Q: What is the target, and where does the binder sit?

A: It is a DUF5675 domain-containing protein from Flammeovirga aprica JL-4. The site spans several strands and nearby loops, against which a 93-residue minibinder lays its first two helices. All structures and binding changes here are computed, with nothing measured in a lab.

Q: The target sequence is: MKKVIIVRLEDSGKQTIGHLSVFDGKEKLMEAKTLELPDKNNARSISCIPRGTYLCKPYSSKNYPNHYEVKNVPNRSHILFHEGNFNHNTEGCILMGKSFKDLNRDGELDVTSSVPTFEKFNGHLDRETFLLQII

The starting binder is: NLKIFARDKKIAEQLIKLSETMPPKNGYRVLKDFLDVLEFREEQKKADIKKYEKLKDSIKNAKEKLKEAKILLKEYRKLIKKVRKRMKELEKQ

Here is the predicted structure of the unmutated complex.
């Protein structure tokens, strides 16, 4: 089972940014930058999810056809990994990109190139269940 | 902002400790991303200093913000140095 590790690097009060690594055993397959909401005690729609270990499974819906869902988040549903460069693109999901940059000059780091980065992530995980650790 | 720095300082301590329990190459990459975040904050304070020095004579509030920005610039520089030291140690492993 592949493992995704997110190490959170900063919570500015407006958002949380982090470092993502994908491992297959000892082999590191890729890394990316993450963007989440700030920590608001797991409150629906305004908070990132708690630190811990989660099982993630393939998810498909009309709006999110090739995605992954974080399972068993207390009092939360439909927490996905998906594309988006800015904190206003999420209500609790985990966004990823290639690099940190203040794209909209609001004083907060955004993630760049989210679509191609998410496509690379999907390619490595290959519609398989994986383990997520958030630190 | 002093609140953001307090969180960054706490995170730095945690990440340096965490780097002791992960593969050294991955610890280096995590700390490099964190260093980029700290350098972004450093550049913000440099810009704030320039902005508030231009305004200091006409606004009392700008003088207080300038003093705070100078303090934060010094503190971020100290934190960056600490993270770079750990990164150099990891390069040698």
């Amino acid at each position: 089972m592949k493992k995704v590790i997110i190490v959170r690097l900063e919570d500015s009060g407006k958002q949380t940014i982090g470092h993502l690594s994908v491992f297959d055993g000892k082999e590191k397959l890729m890394e990316a930058k993450t963007l989440e909401l700030p920590d608001k005690n797991n409150a629906r729609s305004i908070s990132c999810i708690p630190r811990g270990t989660y099982l993630c499974k393939p998810y498909s819906s009309k709006n999110y056809p090739n995605h992954y869902e974080v399972k068993n988040v207390p009092n939360r549903s439909h927490i996905l990994f998906h594309e988006g460069n800015f904190n206003h693109n999420t209500e609790g999901c985990i966004l990823m990109g290639k690099s940190f940059k203040d794209l909209n000059r609001d004083g907060e780091l955004d993630v760049t190139s989210s679509v191609p980065t998410f496509e690379k992530f999907n390619g490595h995980l290959d519609r398989e269940t994986f383990l997520l650790q958030i630190i | 902002n002093l609140k953001i720095f307090a969180r960054d300082k706490k995170i730095a301590e945690q990440l340096i400790k965490l780097s002791e329990t992960m593969p050294p190459k991955n610890g280096y990459r995590v700390l490099k991303d964190f260093l980029d975040v700290l350098e972004f904050r450093e550049e913000q304070k440099k810009a704030d200093i320039k902005k508030y020095e231009k305004l200091k004579d006409s606004i009392k509030n700008a003088k207080e913000k300038l003093k705070e920005a100078k303090i934060l610039l010094k503190e971020y520089r100290k934190l960056i140095k600490k993270v770079r030291k750990r990164m150099k140690e990891l390069e040698k492993q």

Each trial modifies the running best, initially this binder. True or false: N26G+R41T changes predicted binding very little.

A: False; predicted binding deteriorates sharply. On helix 2, binder Asn26 hydrogen-bonds to target Ser21 and Lys28, while binder Arg41 forms salt bridges with target Glu10 and Glu108. Glycine and threonine are unlikely to replace these links, but the variant cannot be placed reliably, so neither substitution can be singled out.

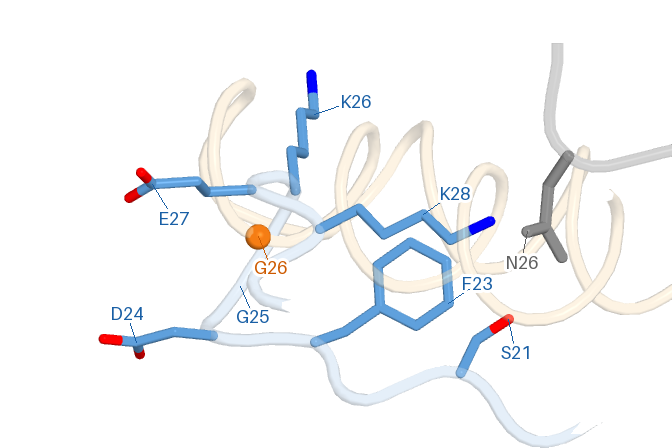
N26G near target Ser21, Phe23 and Lys28, with the variant laid onto the earlier pose, the old side chain gray, the new residue orange and target residues blue. Only one of the repeated predictions is pictured each time, with dashes for its possible hydrogen bonds; a bond that most other predictions lack is treated as absent in the text.

Q: Say whether D8N+I11T raises predicted binding.

A: It does, and this becomes the running best. On helix 1, binder Asp8 sits close to the like-charged target Glu10, whereas neutral Asn8 hydrogen-bonds to it. Binder Thr11 rests against target Leu9, as isoleucine does. Relief of repulsion is a plausible explanation, though the substitutions are not tested separately.

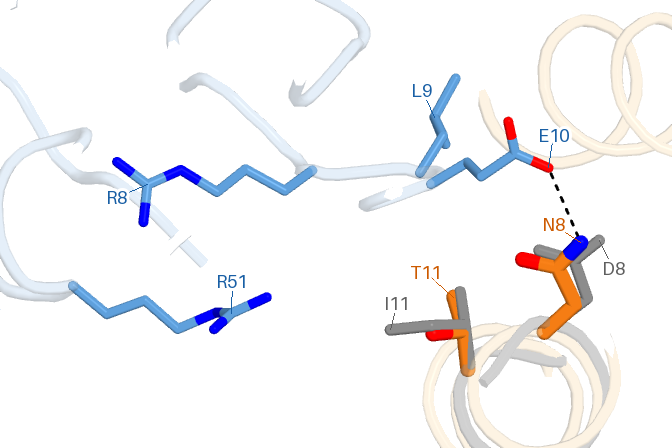
D8N+I11T beside target Leu9 and Glu10.

Q: Consider I4R+F34W. Does it raise, lower or preserve binding?

A: It lowers predicted binding. On helix 1, binder Ile4 touches target Ser12; arginine adds a bond to that residue's backbone but nears the positive target Lys40. On helix 2, Trp34 keeps phenylalanine's contact with target Leu9. Binder Asn8 shifts from target Glu10 to the backbone of target Asp11, which binder Arg7 releases. This rearrangement may cost more than it gains.

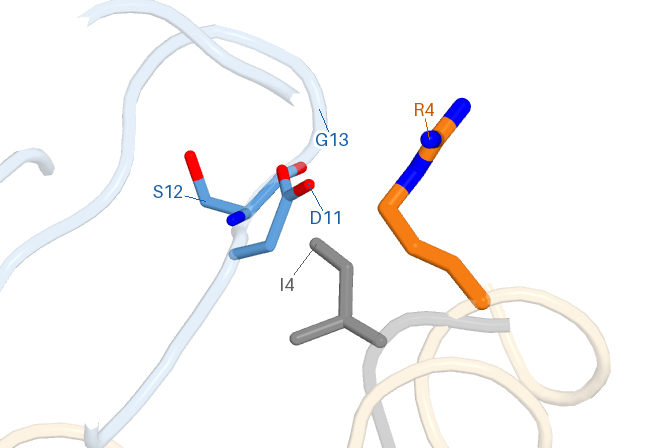
I4R near target Asp11, Ser12 and Gly13, with the old binder laid onto the new pose.

Q: Does the N8D+F40R variant represent an improvement in binding?

A: No, a large predicted regression, with no dependable bound arrangement. Binder position 8 regains its negative charge, and helix 2 loses the Phe40 ring that lies against target Asp102, Gly107 and Leu109. Since the starting binder docks with Asp8, suspicion falls on Arg40, although both may contribute.

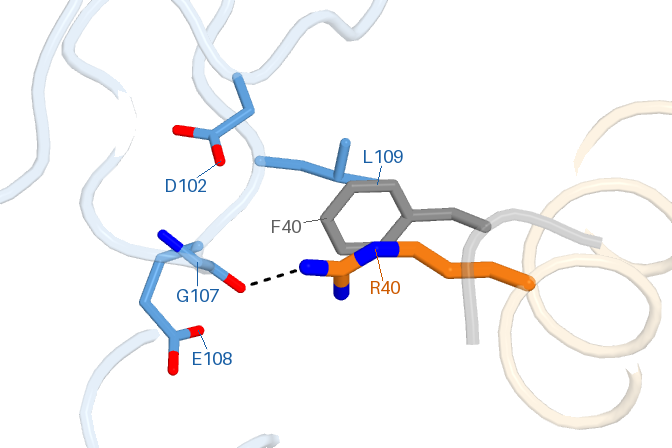
F40R with target Asp102, Gly107, Glu108 and Leu109.

Q: How does I4L+V30I change affinity for the target?

A: It probably raises it, by the prediction, and both substitutions are carried forward. Binder position 4 trades contact with target Ser12 for Glu10. On helix 2, Ile30 meets target Val7 and His19 just as valine does, and its extra carbon may fill that space better. Either could supply the gain, which comes despite binder Leu18 leaving target Ile135 and binder Asn26 losing its bond to target Ser21.

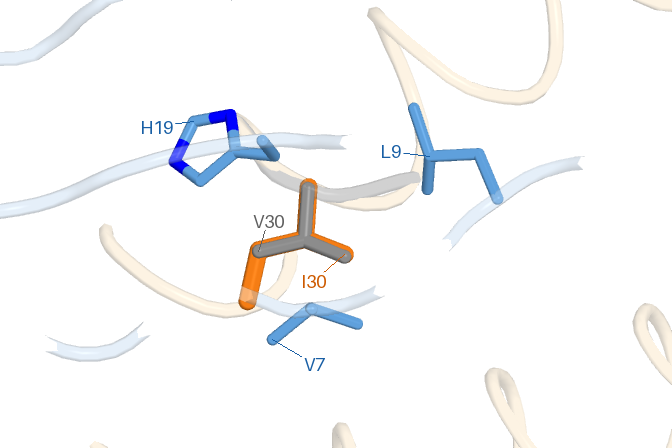
V30I beside target Val7, Leu9 and His19.

Q: Is the interaction likely to be reinforced by F34Y+F40N?

A: No, it is predicted to be undermined. Binder position 34 stays aromatic and stays on target Leu9. In the running best, binder Phe40 covers target Asp102, Gly107, Glu108 and Leu109, but the small, polar Asn40 reaches only Leu109. Lost loop coverage is a likely cause, though the tyrosine hydroxyl may also carry a cost.

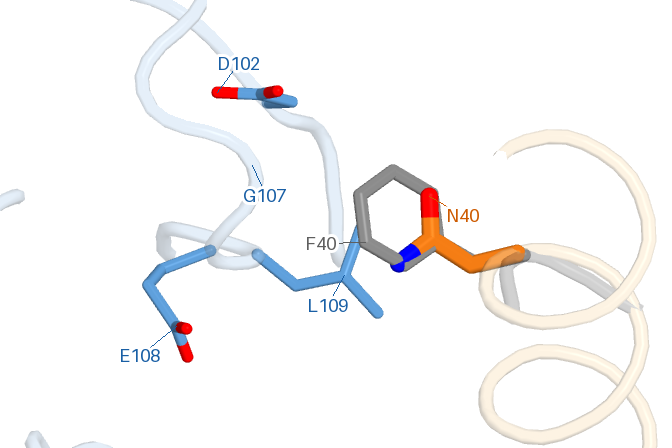
F40N with target Asp102, Gly107, Glu108 and Leu109.

Q: True or false: compared with the running best, N8A+R41E changes binding very little.

A: False; modelled binding falls steeply. Binder Ala8 cannot make asparagine's hydrogen bond to target Glu10. Binder Glu41 gives up arginine's salt bridges to target Glu10 and Glu108 and puts a negative charge beside Glu10. Binder Gln44 also loses its bond to the backbone of target Gly107. This acidic patch appears to want donors and positive charge.

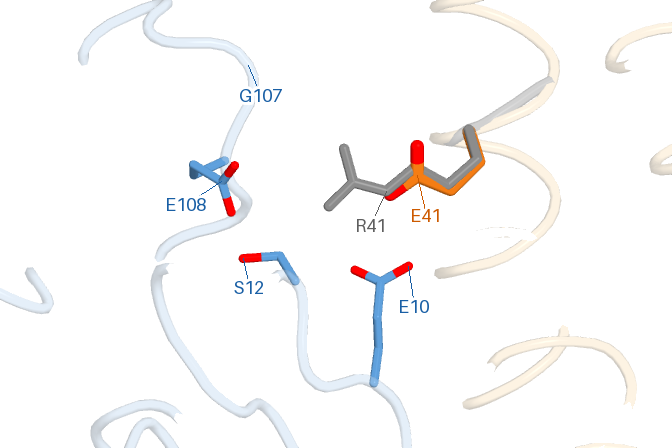
R41E near target Glu10, Gly107 and Glu108.

Q: Say whether R29Y+V37I raises binding.

A: It doesn't; computed binding drops. On helix 2, Tyr29 still touches target Glu31 but lacks arginine's salt bridge. Binder Ile37 keeps valine's contacts with target Glu10, Ile17 and Phe100 and adds Leu9 and Leu109. The lost charge pair or crowding at position 37 could be responsible; extra contact alone does not guarantee a gain.

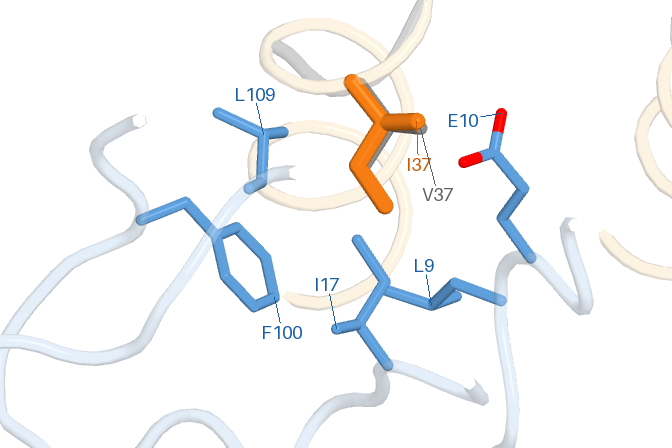
V37I among target Leu9, Glu10, Ile17, Phe100 and Leu109.

Q: Consider I30R+F40H. Does it raise, lower or preserve binding?

A: It lowers predicted binding greatly. Binder Arg30 still meets target Val7 and His19, but brings a charge to a largely nonpolar spot, and binder Leu18 loses touch with Val7. Binder His40 bonds to the backbone of target Gly107 and retains Leu109, yet gives up Asp102 and Glu108. Partly burying a charge and uncovering the loop could both hurt.

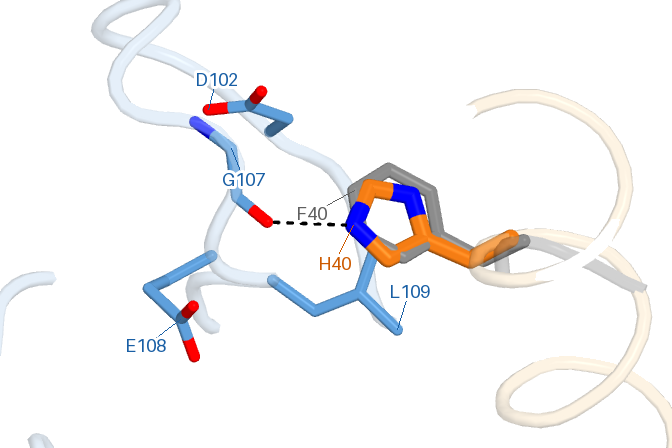
F40H with target Asp102, Gly107, Glu108 and Leu109.

Q: Does N26D+N61G represent an improvement in binding?

A: Yes, a large predicted improvement, making it the running best. Binder Asn26 has a hydrogen bond to target Lys28, and the similarly sized Asp26 turns this into a salt bridge. Binder position 61 lies in a loop with no lasting target contact before or after. The charge pair is the likelier explanation, though glycine could influence the binder's fold.

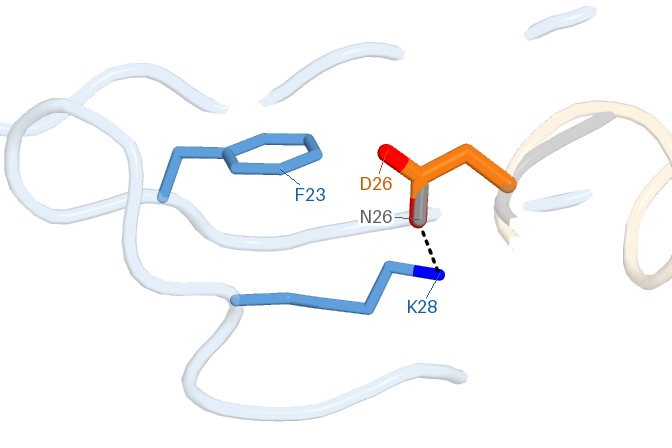
N26D beside target Phe23 and Lys28.

Q: How does L15W+I30L change affinity?

A: It is expected to lower it substantially. On helix 1, Leu15 only grazes target Val7 and Leu9, while bulky Trp15 settles against Val7 and Ile135, and binder Leu18 loses its Val7 contact. Binder Leu30 keeps target Val7 but loses His19. Tryptophan may crowd its neighbours, or leucine's different branching may fit less well.

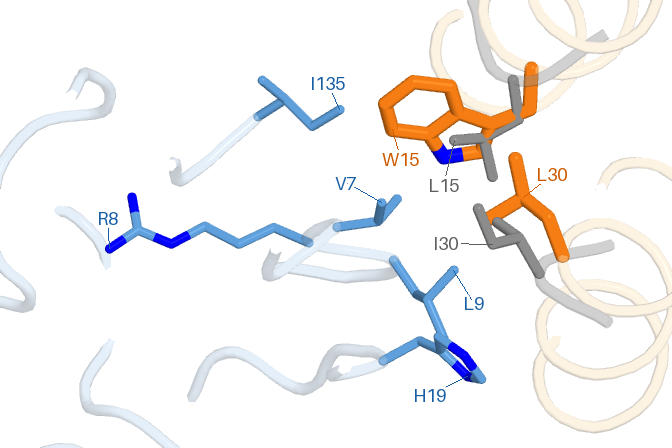
L15W+I30L with target Val7, Leu9, His19 and Ile135.

Q: Is the interaction likely to be reinforced by L4F+L18M?

A: No, the prediction leaves it about as is. Binder Phe4 keeps leucine's contact with target Glu10 and adds Ser12; binder Met18 keeps target Val7 and adds Ile135. These helix 1 positions seem to accept other nonpolar shapes. The running best is unchanged.

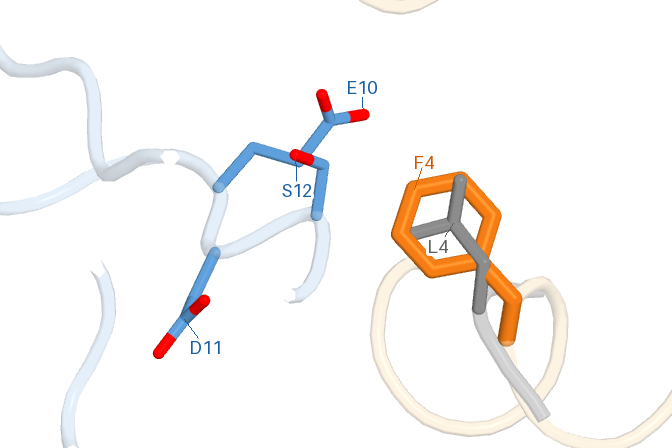
L4F near target Glu10, Asp11 and Ser12.

Q: True or false: F34N+F40M changes binding very little.

A: False; predicted binding deteriorates. Binder Asn34 hardly reaches target Leu9, on which phenylalanine rests, and binder Met40 holds only target Leu109 out of the patch that Phe40 covers. Both substitutions remove a broad, flat ring, so reduced packing at either position could explain the decline.

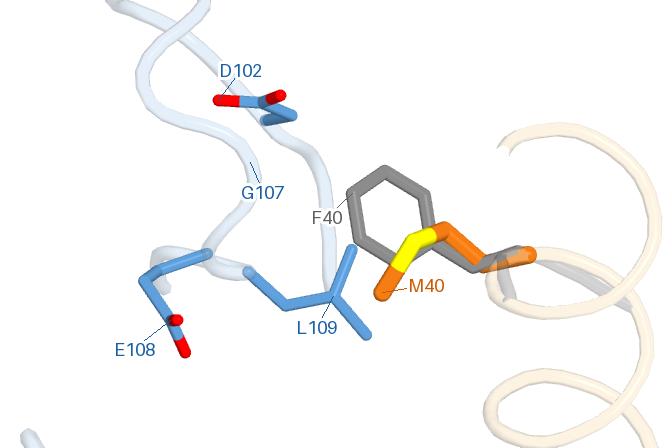
F40M with target Asp102, Gly107, Glu108 and Leu109.

Q: Say whether L4R+I59E raises binding.

A: It doesn't; modelled binding is essentially flat, and neither is kept. Binder Arg4 exchanges leucine's contact with target Glu10 for a salt bridge to target Glu108. Binder loop position 59 has no consistent target contact either way. A new salt bridge may only repay the cost of taking its charges out of water.

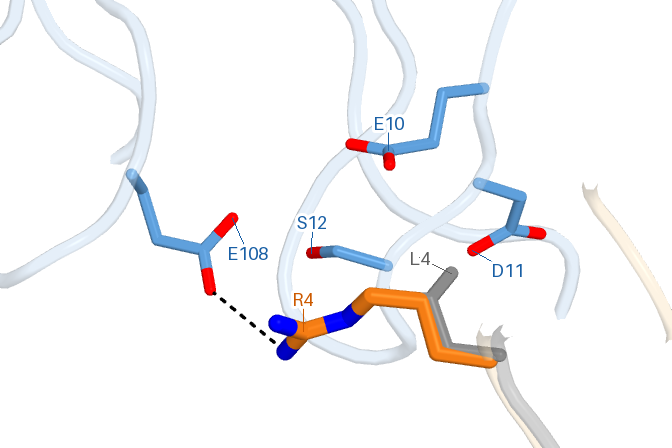
L4R near target Glu10, Ser12 and Glu108.

Q: Consider V37A+R41S. Does it raise, lower or preserve binding?

A: It lowers computed binding severely. Binder Val37 nestles against target Glu10, Ile17 and Phe100, whereas alanine scarcely reaches the surface. Binder Ser41 hydrogen-bonds to target Glu10 but loses arginine's salt bridges, and binder positions 41 and 44 both release the backbone of target Gly107. Packing and charge pairing go together here, so their shares are unknown.

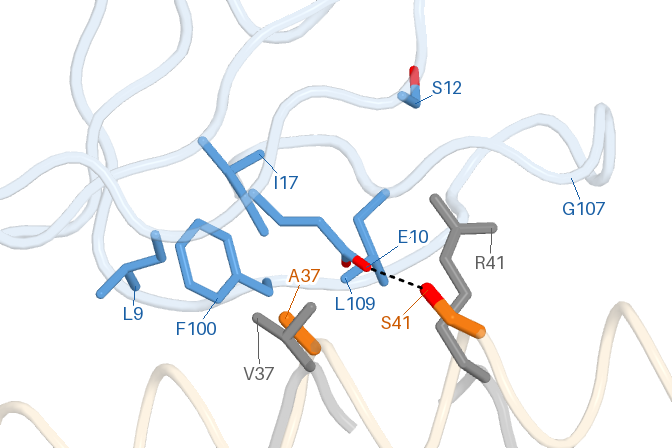
V37A+R41S among target Glu10, Ile17, Phe100, Gly107 and Leu109.

Q: Does R29Q+Q44M represent an improvement?

A: No; predicted binding is neither clearly better nor worse, so the running best stands. Binder Gln29 stays against target Glu31 without the salt bridge. On the same helix, Met44 leans on target Gly107 in place of glutamine's hydrogen bond. Neither polar link appears essential.

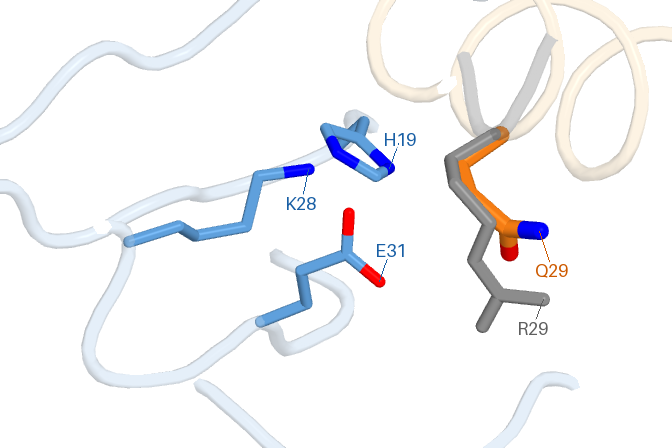
R29Q near target His19, Lys28 and Glu31.

Q: How does R29Y+D33S change affinity?

A: It probably leaves it unchanged, as modelled, and the pair is not adopted. Binder Tyr29 again touches target Glu31 without a salt bridge. Binder Ser33 keeps aspartate's hydrogen bond to target His19 and replaces the salt bridge to target Lys33 with a hydrogen bond. Tolerance of tyrosine here hints that V37I causes the earlier R29Y+V37I decline, though the backgrounds differ.

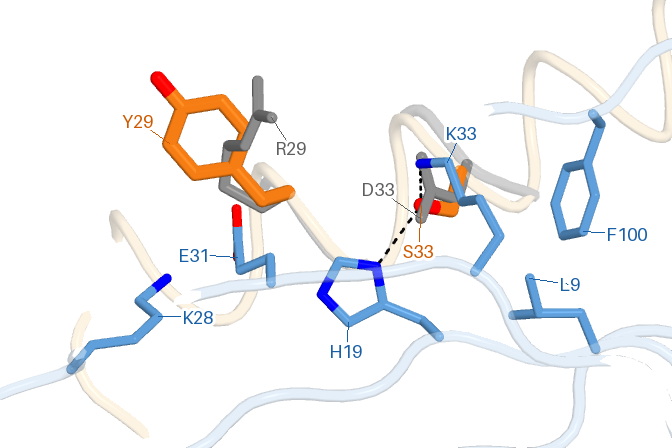
R29Y+D33S with target His19, Glu31 and Lys33.

Q: Is the interaction likely to be reinforced by L18F+V37L?

A: No, it is predicted to stay much the same, and neither is kept. Binder position 18 moves from target Val7 to Ile135. Binder Leu37 retains target Glu10 and Ile17, loses Phe100 and gains Leu9 and Leu109. As leucine is tolerated, any trouble with isoleucine here probably reflects shape more than size.

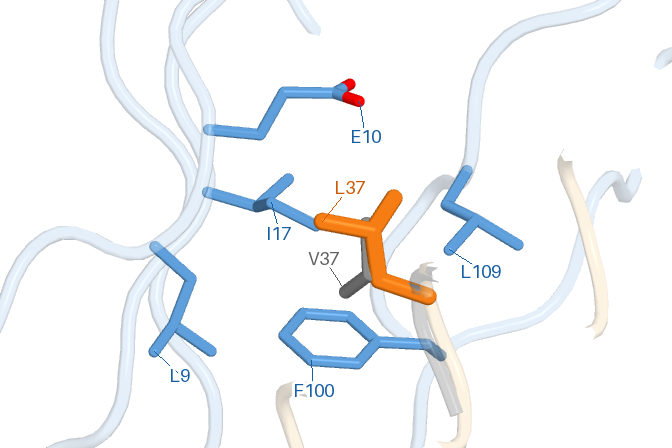
V37L among target Leu9, Glu10, Ile17, Phe100 and Leu109.

Q: Which design is best overall?

A: The one carrying I4L+D8N+I11T+N26D+V30I+N61G. Its predicted binding is far better than the starting binder's, and its interface is modelled with confidence.

Its sequence is: NLKLFARNKKTAEQLIKLSETMPPKDGYRILKDFLDVLEFREEQKKADIKKYEKLKDSIKGAKEKLKEAKILLKEYRKLIKKVRKRMKELEKQ

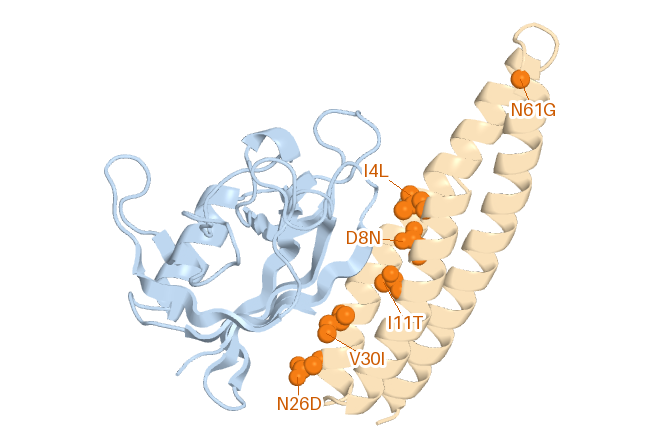
The final complex, with the target pale blue, the binder pale orange and side chains that differ from the start as orange spheres.

Q: What does this target want from a binder?

A: The substitutions come in pairs, so individual preferences are inferences. The predictions favor matched charges toward both ends of the helix 2 contact surface: binder Asp26 facing target Lys28, and binder Arg41 facing target Glu10 and Glu108. On helix 1, they favor a neutral donor, Asn8, beside target Glu10.

Between those charges they favor well-fitted nonpolar side chains: binder Ile30 on target Val7 and His19, Phe34 on target Leu9, valine or leucine at 37 against target Ile17, and Phe40 across the target loop around Gly107. Binder positions 4, 18, 29, 33 and 44 look more forgiving.

They disfavor acidic residues near target Glu10, replacing binder Phe40 or Arg41, and probably arginine at binder position 30, alanine at 37 or tryptophan at 15.